The target is a KOW domain-containing protein from unclassified Bacteroides.

Target sequence: MDIKVNGKELHELTKEELFEANNEIKLAFEELKQKNMQRYNVGDRIRLVKGSEPSEGIIESIGSRTIVVNVSDNKMIVSPRMIEKIN

Starting minibinder sequence: SRFKFDRKKLERVAREFGKEYGKEIKVKMDDEKGELLLRIKDPKGKKAIYLLLDFSDPEDEEPERVVEELFESEDEDILFVAKVGRKFLEAVQ

Folding the sequences together gives this model.
Amino acid sequence: MDIKVNGKELHELTKEELFEANNEIKLAFEELKQKNMQRYNVGDRIRLVKGSEPSEGIIESIGSRTIVVNVSDNKMIVSPRMIEKIN
Amino acid sequence: SRFKFDRKKLERVAREFGKEYGKEIKVKMDDEKGELLLRIKDPKGKKAIYLLLDFSDPEDEEPERVVEELFESEDEDILFVAKVGRKFLEAVQ
């Protein structure tokens, strides 16, 4: 993979430019996580795809990084990569 | 990441922190997936709140950011879950 920043090869960057590029990458990851959050709505039925016990529930609330799911009157706080929709 | 959770330490943290605050706290550890499942319950109640923390990617500070978000909640039960989560973040290190 060839990566250039501001038209420069990575080895041509200053320390400050490297820090700035790293921050831009971190922001891009945050935007991807926000997009994943947008796939879910309150009331969606979901299944837990991580963890050791299968659980199904209904999304009760959605924060910026977390989703609260109701599972048989219990709350389960998860992130989007831990669940999938059931249709 | 390949977390090898210290089972005795984490079970002790759950027991001691639960006793201190009058809650039932249980921890389930999955070393293969790098996950902790925390179950927090008021002994008087029937409802539990679970928090699933994912330590599988050491370059991603997701568990830290999850706990930080929980401290922003207006729900007292969620705020306590945040405190428990923080305690386990410290203990896992």

All structures and outcomes here are computed predictions, plausible but untested by experiment.

## Variant 1

Does binding survive the binder replacement D60E intact?

Prediction: Yes, intact. In a binder loop, Asp60 forms a salt bridge with target Lys33, and the longer Glu60 keeps both the charge and the bridge. The starting design remains the running best.

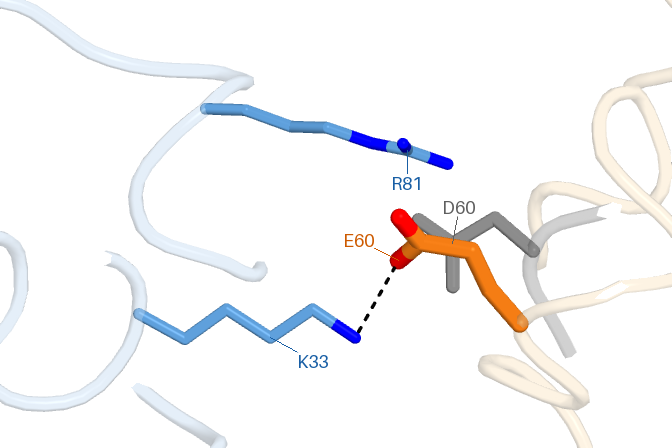
D60E near target Lys33 and Arg81, with the old side chain gray, the new one orange and target residues blue. The close-ups each come from a single predicted structure, whose polar contacts are dashed; the description keeps to bonds found in a majority of the models.

## Variant 2

Rank V81W against the running best: which binds more strongly?

Prediction: The running best, by far. Val81, in the binder's third helix, only grazes target Ile77. With tryptophan there is no reliable model of the complex, perhaps because the large ring cannot fit.

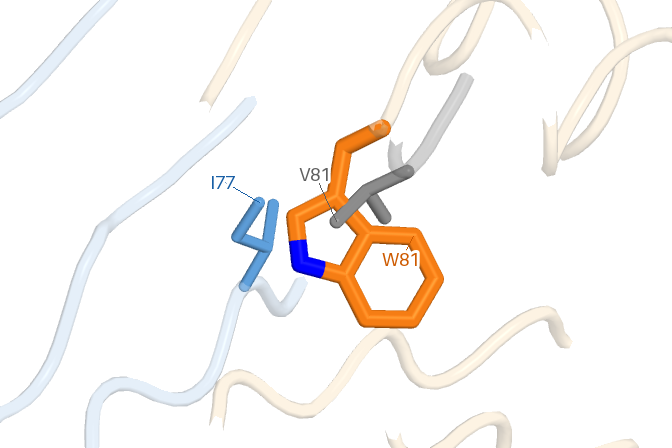
V81W beside target Ile77.

## Variant 3

In which direction does D54E shift affinity?

Prediction: Downward; affinity likely drops sharply. Asp54, on the binder's third strand, rests against target Arg81 in a salt bridge. Glutamate keeps the charge, yet the variant cannot be placed confidently, suggesting that length matters here.

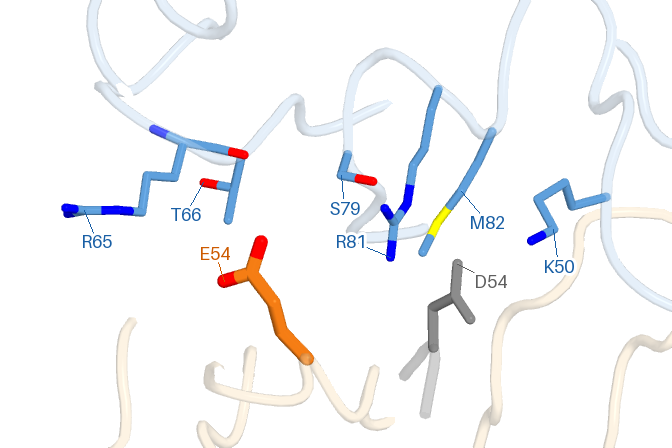
D54E laid onto the earlier design's pose, near target Lys50, Arg81 and Met82.

## Variant 4

Does binding survive L52M, R65Y, L70W and D75W together?

Prediction: No, it weakens greatly. In the running best, binder Leu52 pairs its backbone with target Ile77 and touches target Met82, while binder Leu70 lies against that same isoleucine. Binder Arg65 and Asp75 form salt bridges with target Glu30 and Lys75, respectively. The variant has no dependable bound structure. Added bulk or lost charges could be responsible, but no replacement can be singled out.

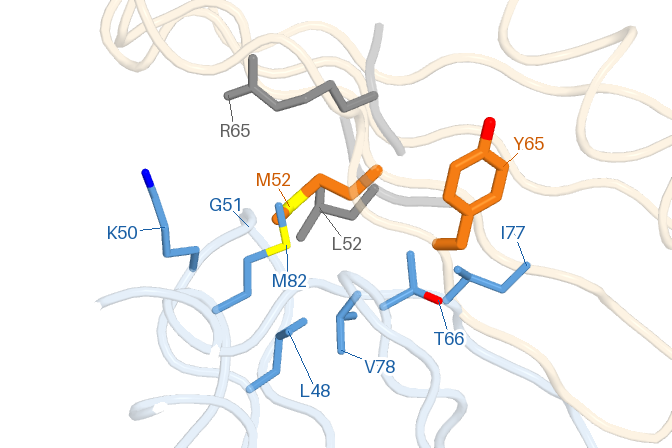
R65Y and L52M laid onto the earlier design's pose, near target Thr66, Ile77 and Met82.

## Variant 5

Which binds more strongly, the running best or a variant with Y50L, E62D, L70E and V81L?

Prediction: The running best, by a wide margin. Binder Tyr50 lies against target Asn74 and Met76, and binder Glu62 bonds with target Ser79 and Arg81. Binder Leu70 and, marginally, Val81 meet target Ile77. The variant's placement is uncertain. A charge beside that hydrophobic isoleucine is one possible cause among several.

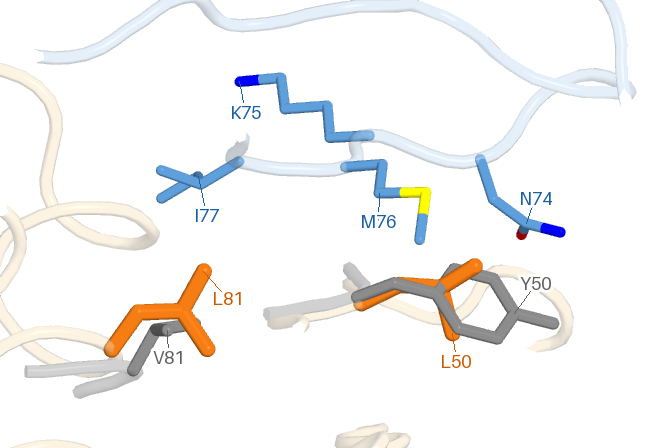
Y50L and V81L with target Asn74, Lys75, Met76 and Ile77.

## Variant 6

Which way does E35R move affinity?

Prediction: Neither way; affinity is likely unchanged. Glu35, on the binder's second strand, forms a salt bridge with target Lys50. Arginine instead hydrogen-bonds to the backbone of target Val49 and Lys50, which, with new packing elsewhere, may offset the lost bridge.

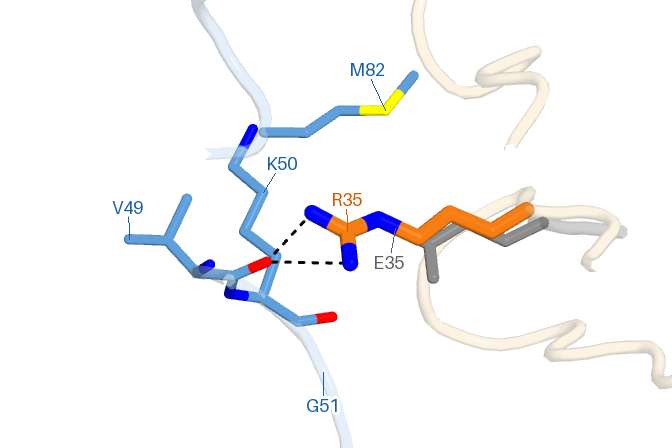
E35R with target Val49, Lys50, Gly51 and Met82.

## Variant 7

Does binding withstand I49E, D54S, R65W and V81Y together?

Prediction: No, it weakens severely. Beforehand, binder Ile49 sits against target Lys75 and Ile77, with binder Val81 nearby, and binder Asp54 and Arg65 pair with target Arg81 and Glu30, respectively. Afterward, no credible complex emerges. Lost salt bridges, crowding or a charge in a hydrophobic contact could each contribute.

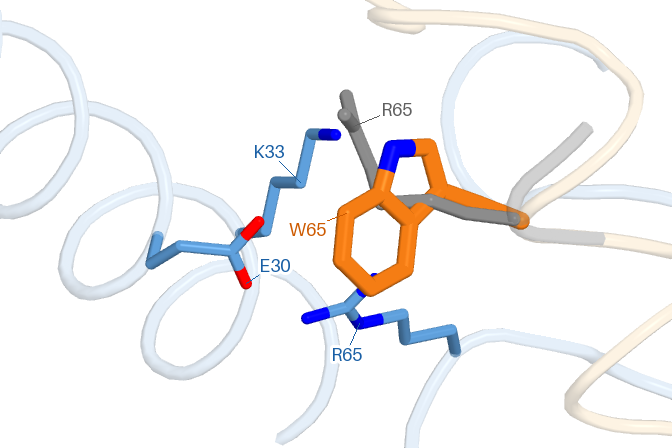
R65W with target Glu30, Lys33 and Arg65.

## Variant 8

Rank E69I against the running best: which binds more strongly?

Prediction: The running best, by far. Glu69, in the binder's second helix, nestles against the target loop from Gly63 to Thr66, hydrogen-bonding to its backbone and its Ser64 and Thr66 side chains. Isoleucine's side chain cannot make these bonds, which probably explains why the variant finds no convincing bound position.

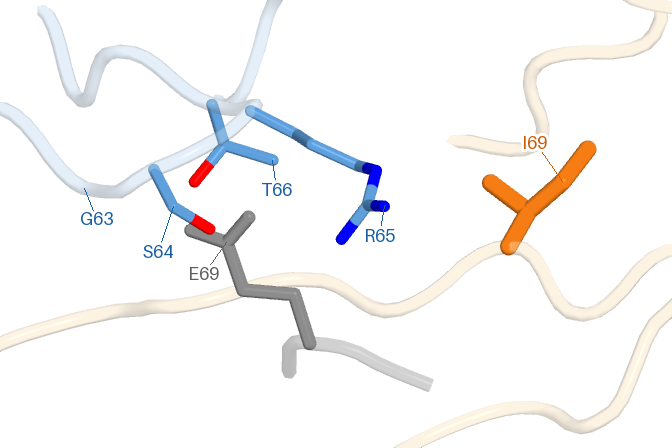
E69I laid onto the earlier design's pose, beside target Gly63 through Thr66.

## Variant 9

In which direction does L70V shift affinity?

Prediction: Downward; affinity likely falls steeply. Leu70, in the binder's second helix, presses against target Ile77. Valine is also hydrophobic, but yields no trustworthy complex. It may be too short to reach, and its branching suits helices less well.

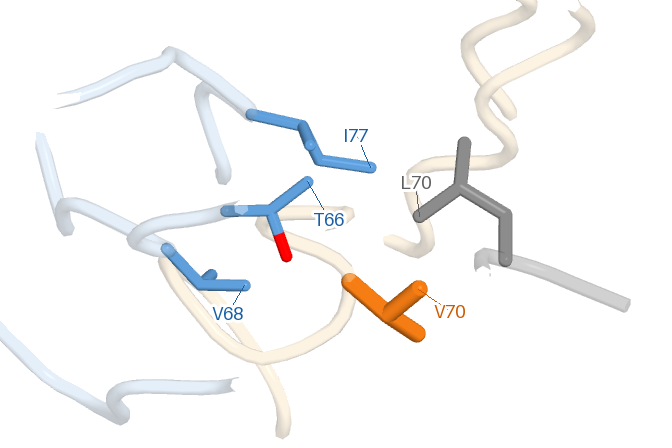
L70V laid onto the earlier design's pose, near target Thr66, Val68 and Ile77.

## Variant 10

Does binding survive K33R intact?

Prediction: Yes, with little change. The binder's loop residue Lys33 only brushes target Gly51. Arginine makes fuller contact with that glycine, to no apparent benefit.

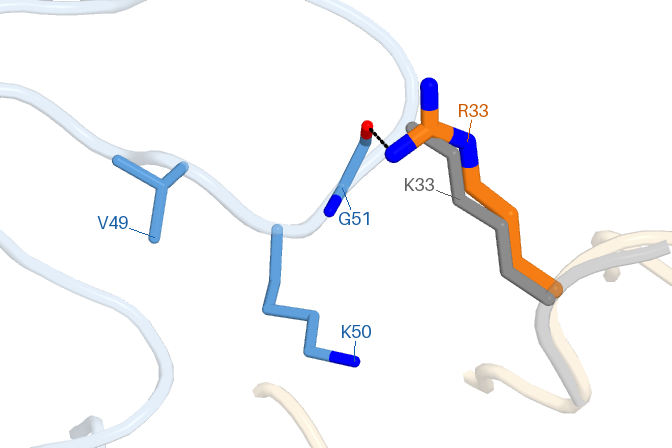
K33R with target Val49, Lys50 and Gly51.

## Variant 11

Which binds more strongly, K33E or the running best?

Prediction: Neither; they look equivalent. The binder's faint contact with target Gly51 gives way to one with target Lys50, and binder Glu62 loses its salt bridge to target Arg81. Either charge seems acceptable at binder position 33.

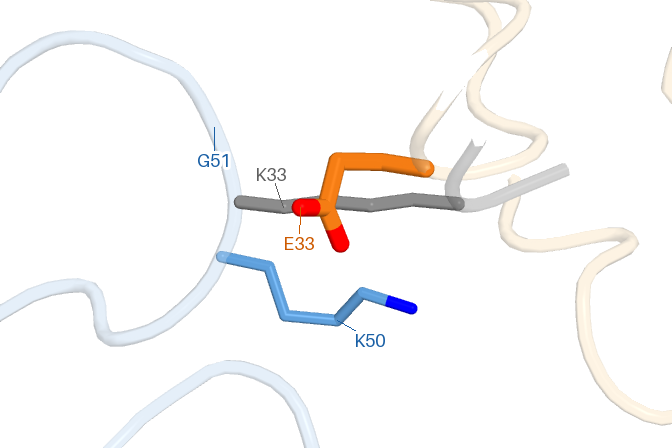
K33E with target Lys50 and Gly51.

## Variant 12

Which way does K46P move affinity?

Prediction: Neither way; affinity likely holds. Lys46, in a binder loop, skims target Asn74, while proline has no lasting target contact. Binder Asp54 and Glu62 gain contacts with target Arg81, without evident advantage.

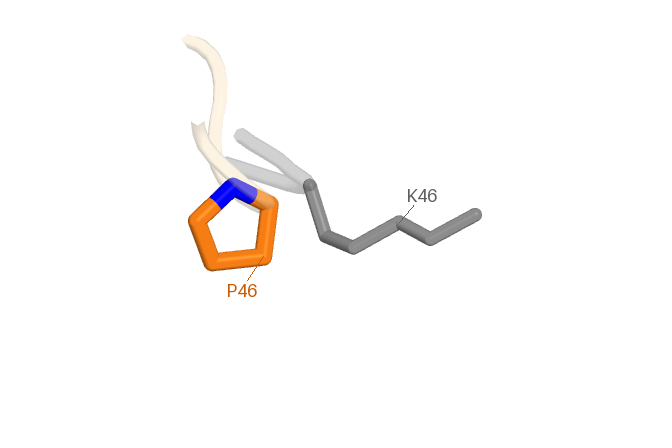
K46P, with no target residue close enough to be drawn.

## Variant 13

Does binding survive E35D intact?

Prediction: Yes, and it improves. Binder Glu35 gives up its salt bridge with target Lys50, and the shorter Asp35 hydrogen-bonds to the backbone of target Gly51. Binder Lys33, Leu52 and Glu62 gain contacts with target Lys50, Gly51 and Arg81, respectively, so the benefit may come from a closer overall fit. This variant becomes the running best.

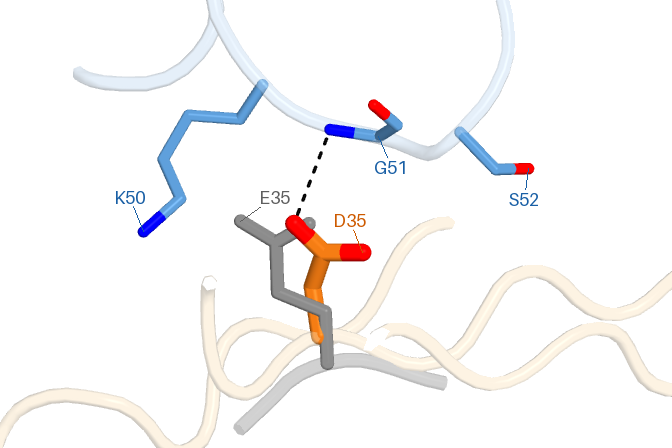
E35D with target Lys50, Gly51 and Ser52.

## Variant 14

Rank E59N against the running best: which binds more strongly?

Prediction: Neither; they appear alike. This binder loop position makes no stable target contact as glutamate or asparagine, so its charge seems dispensable.

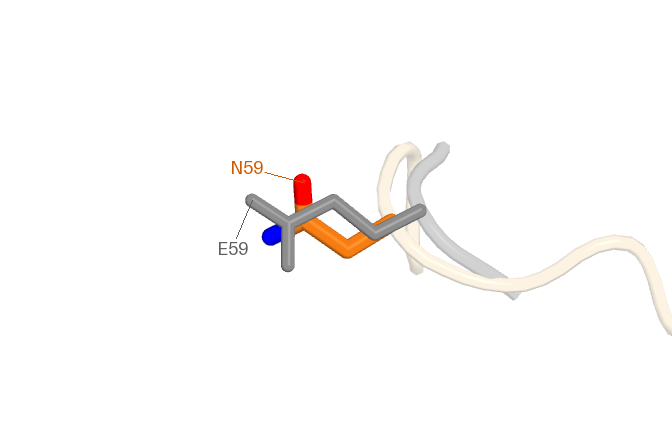
E59N, with no target residue near enough to show.

## Variant 15

In which direction does V66M shift affinity?

Prediction: Upward; affinity likely rises. Val66, in the binder's second helix, touches only target Thr66. Methionine keeps that contact and reaches target Ile77, Val78, Ser79 and Met82, its long, flexible side chain apparently filling a partly hydrophobic space. V66M joins E35D in the running best.

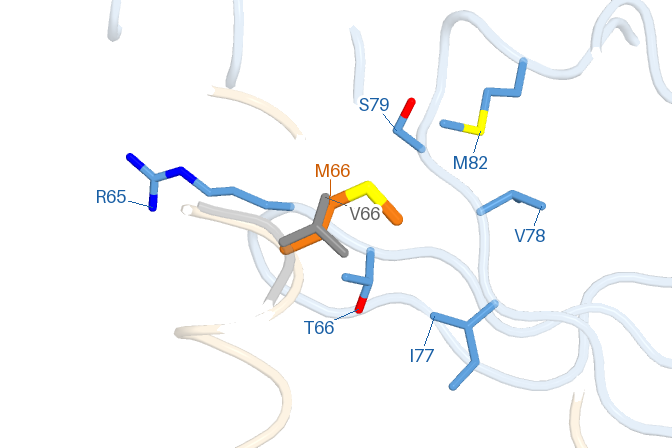
V66M with target Thr66, Ile77, Val78, Ser79 and Met82.

## Variant 16

Does binding come through E61P intact?

Prediction: Yes, intact. Neither glutamate nor proline at this position in the binder's second helix keeps contact with the target. Proline often disrupts helices, but may be tolerated here because it sits at the helix's start.

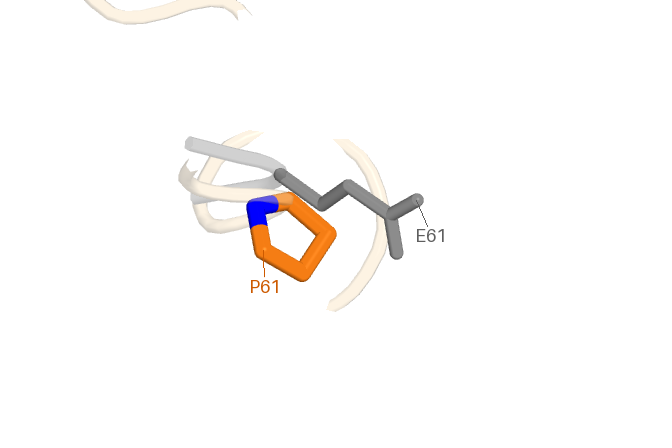
E61P, with no target residue within drawing range.

## Variant 17

Which binds more strongly, K47R or the running best?

Prediction: Neither; they look equivalent. In this binder loop, lysine and arginine carry the same charge, and both make only glancing contact with target Asp73 and Asn74.

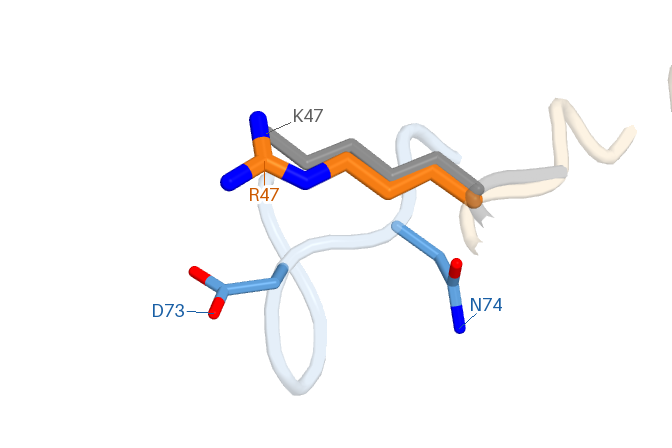
K47R with target Asp73 and Asn74.

## Variant 18

Which way does L51A move affinity?

Prediction: Downward; affinity likely drops. Leu51, on the binder's third strand, sits against target Ile77, which alanine scarcely reaches. Binder Ile49 also loses contact with that isoleucine, as does binder Met66 with target Ser79. Binder Ile78 and Val81 now meet target Ile77, but apparently cannot make up for the leucine.

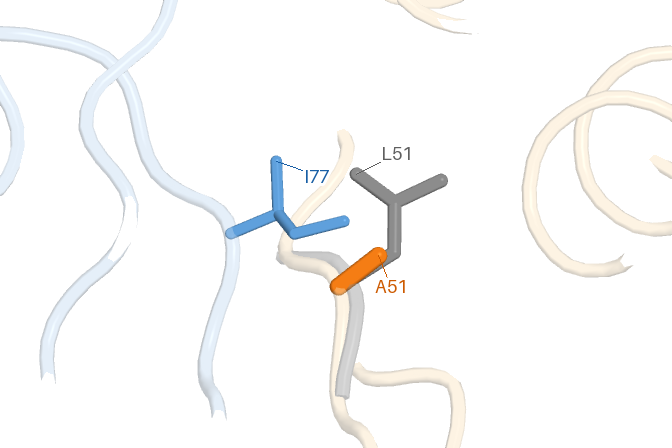
L51A beside target Ile77.

## Variant 19

Does binding survive D35E, K47R, E59N and E61P together?

Prediction: Yes, and it improves. Binder Glu35 keeps the aspartate's hydrogen bond to the backbone of target Gly51, and binder Arg47 now rests against target Asp73. Binder positions 59 and 61 still have no steady target contact. Elsewhere, binder Leu70 gains contact with target Thr66, while some packing against target Lys50, Gly51 and Ser52 is lost.

K47R, E59N and E61P each look neutral alone, and D35E undoes a favorable replacement, so the gain seems to belong to the combination. The contacts do not clearly explain it. All four are carried forward.

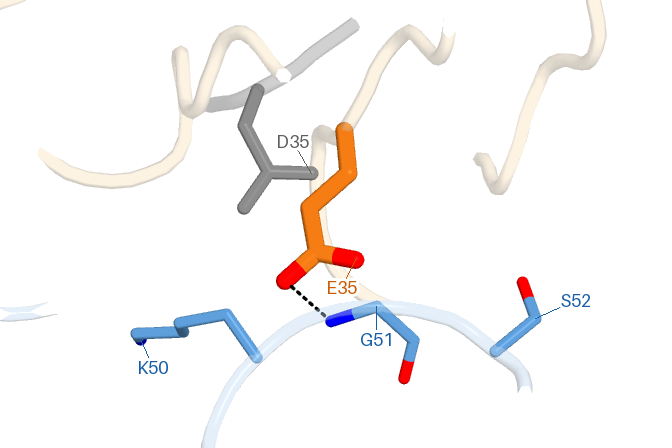
D35E with target Lys50, Gly51 and Ser52.

## What this target wants

Variant 19 is the overall best, predicted to bind far better than the starting design. It carries K47R, E59N, E61P and V66M, with glutamate restored at position 35.

Final sequence: SRFKFDRKKLERVAREFGKEYGKEIKVKMDDEKGELLLRIKDPKGKRAIYLLLDFSDPNDPEPERMVEELFESEDEDILFVAKVGRKFLEAVQ

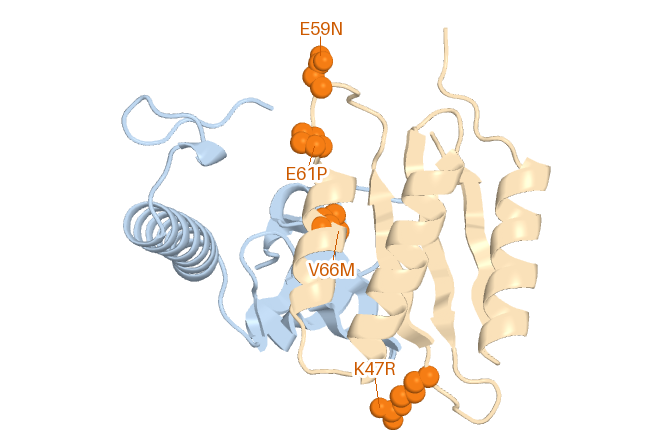
The final complex, with the target pale blue, the binder pale orange and side chains that differ from the start as orange spheres.

The predictions favor a binder whose third strand pairs, through the backbones of Ala48, Tyr50 and Leu52, with target Lys75 and Ile77. They favor surrounding target Ile77 with the hydrophobic binder residues Ile49, Leu51 and Leu70, and extending the packing with methionine at binder position 66. Acidic binder residues supply polar anchors: Glu69 for the target's Gly63 to Thr66 loop, Glu62 for target Ser79 and Arg81, and the short Asp54 for target Arg81 or, in the final design, target Lys50.

Binder positions 33, 46, 47 and 59 to 61 appear tolerant of the replacements tried, and the best residue at 35 seems to depend on context. The predictions argue against shortening binder Leu51 or Leu70, lengthening Asp54, making Glu69 hydrophobic, or putting a bulky ring in place of Val81.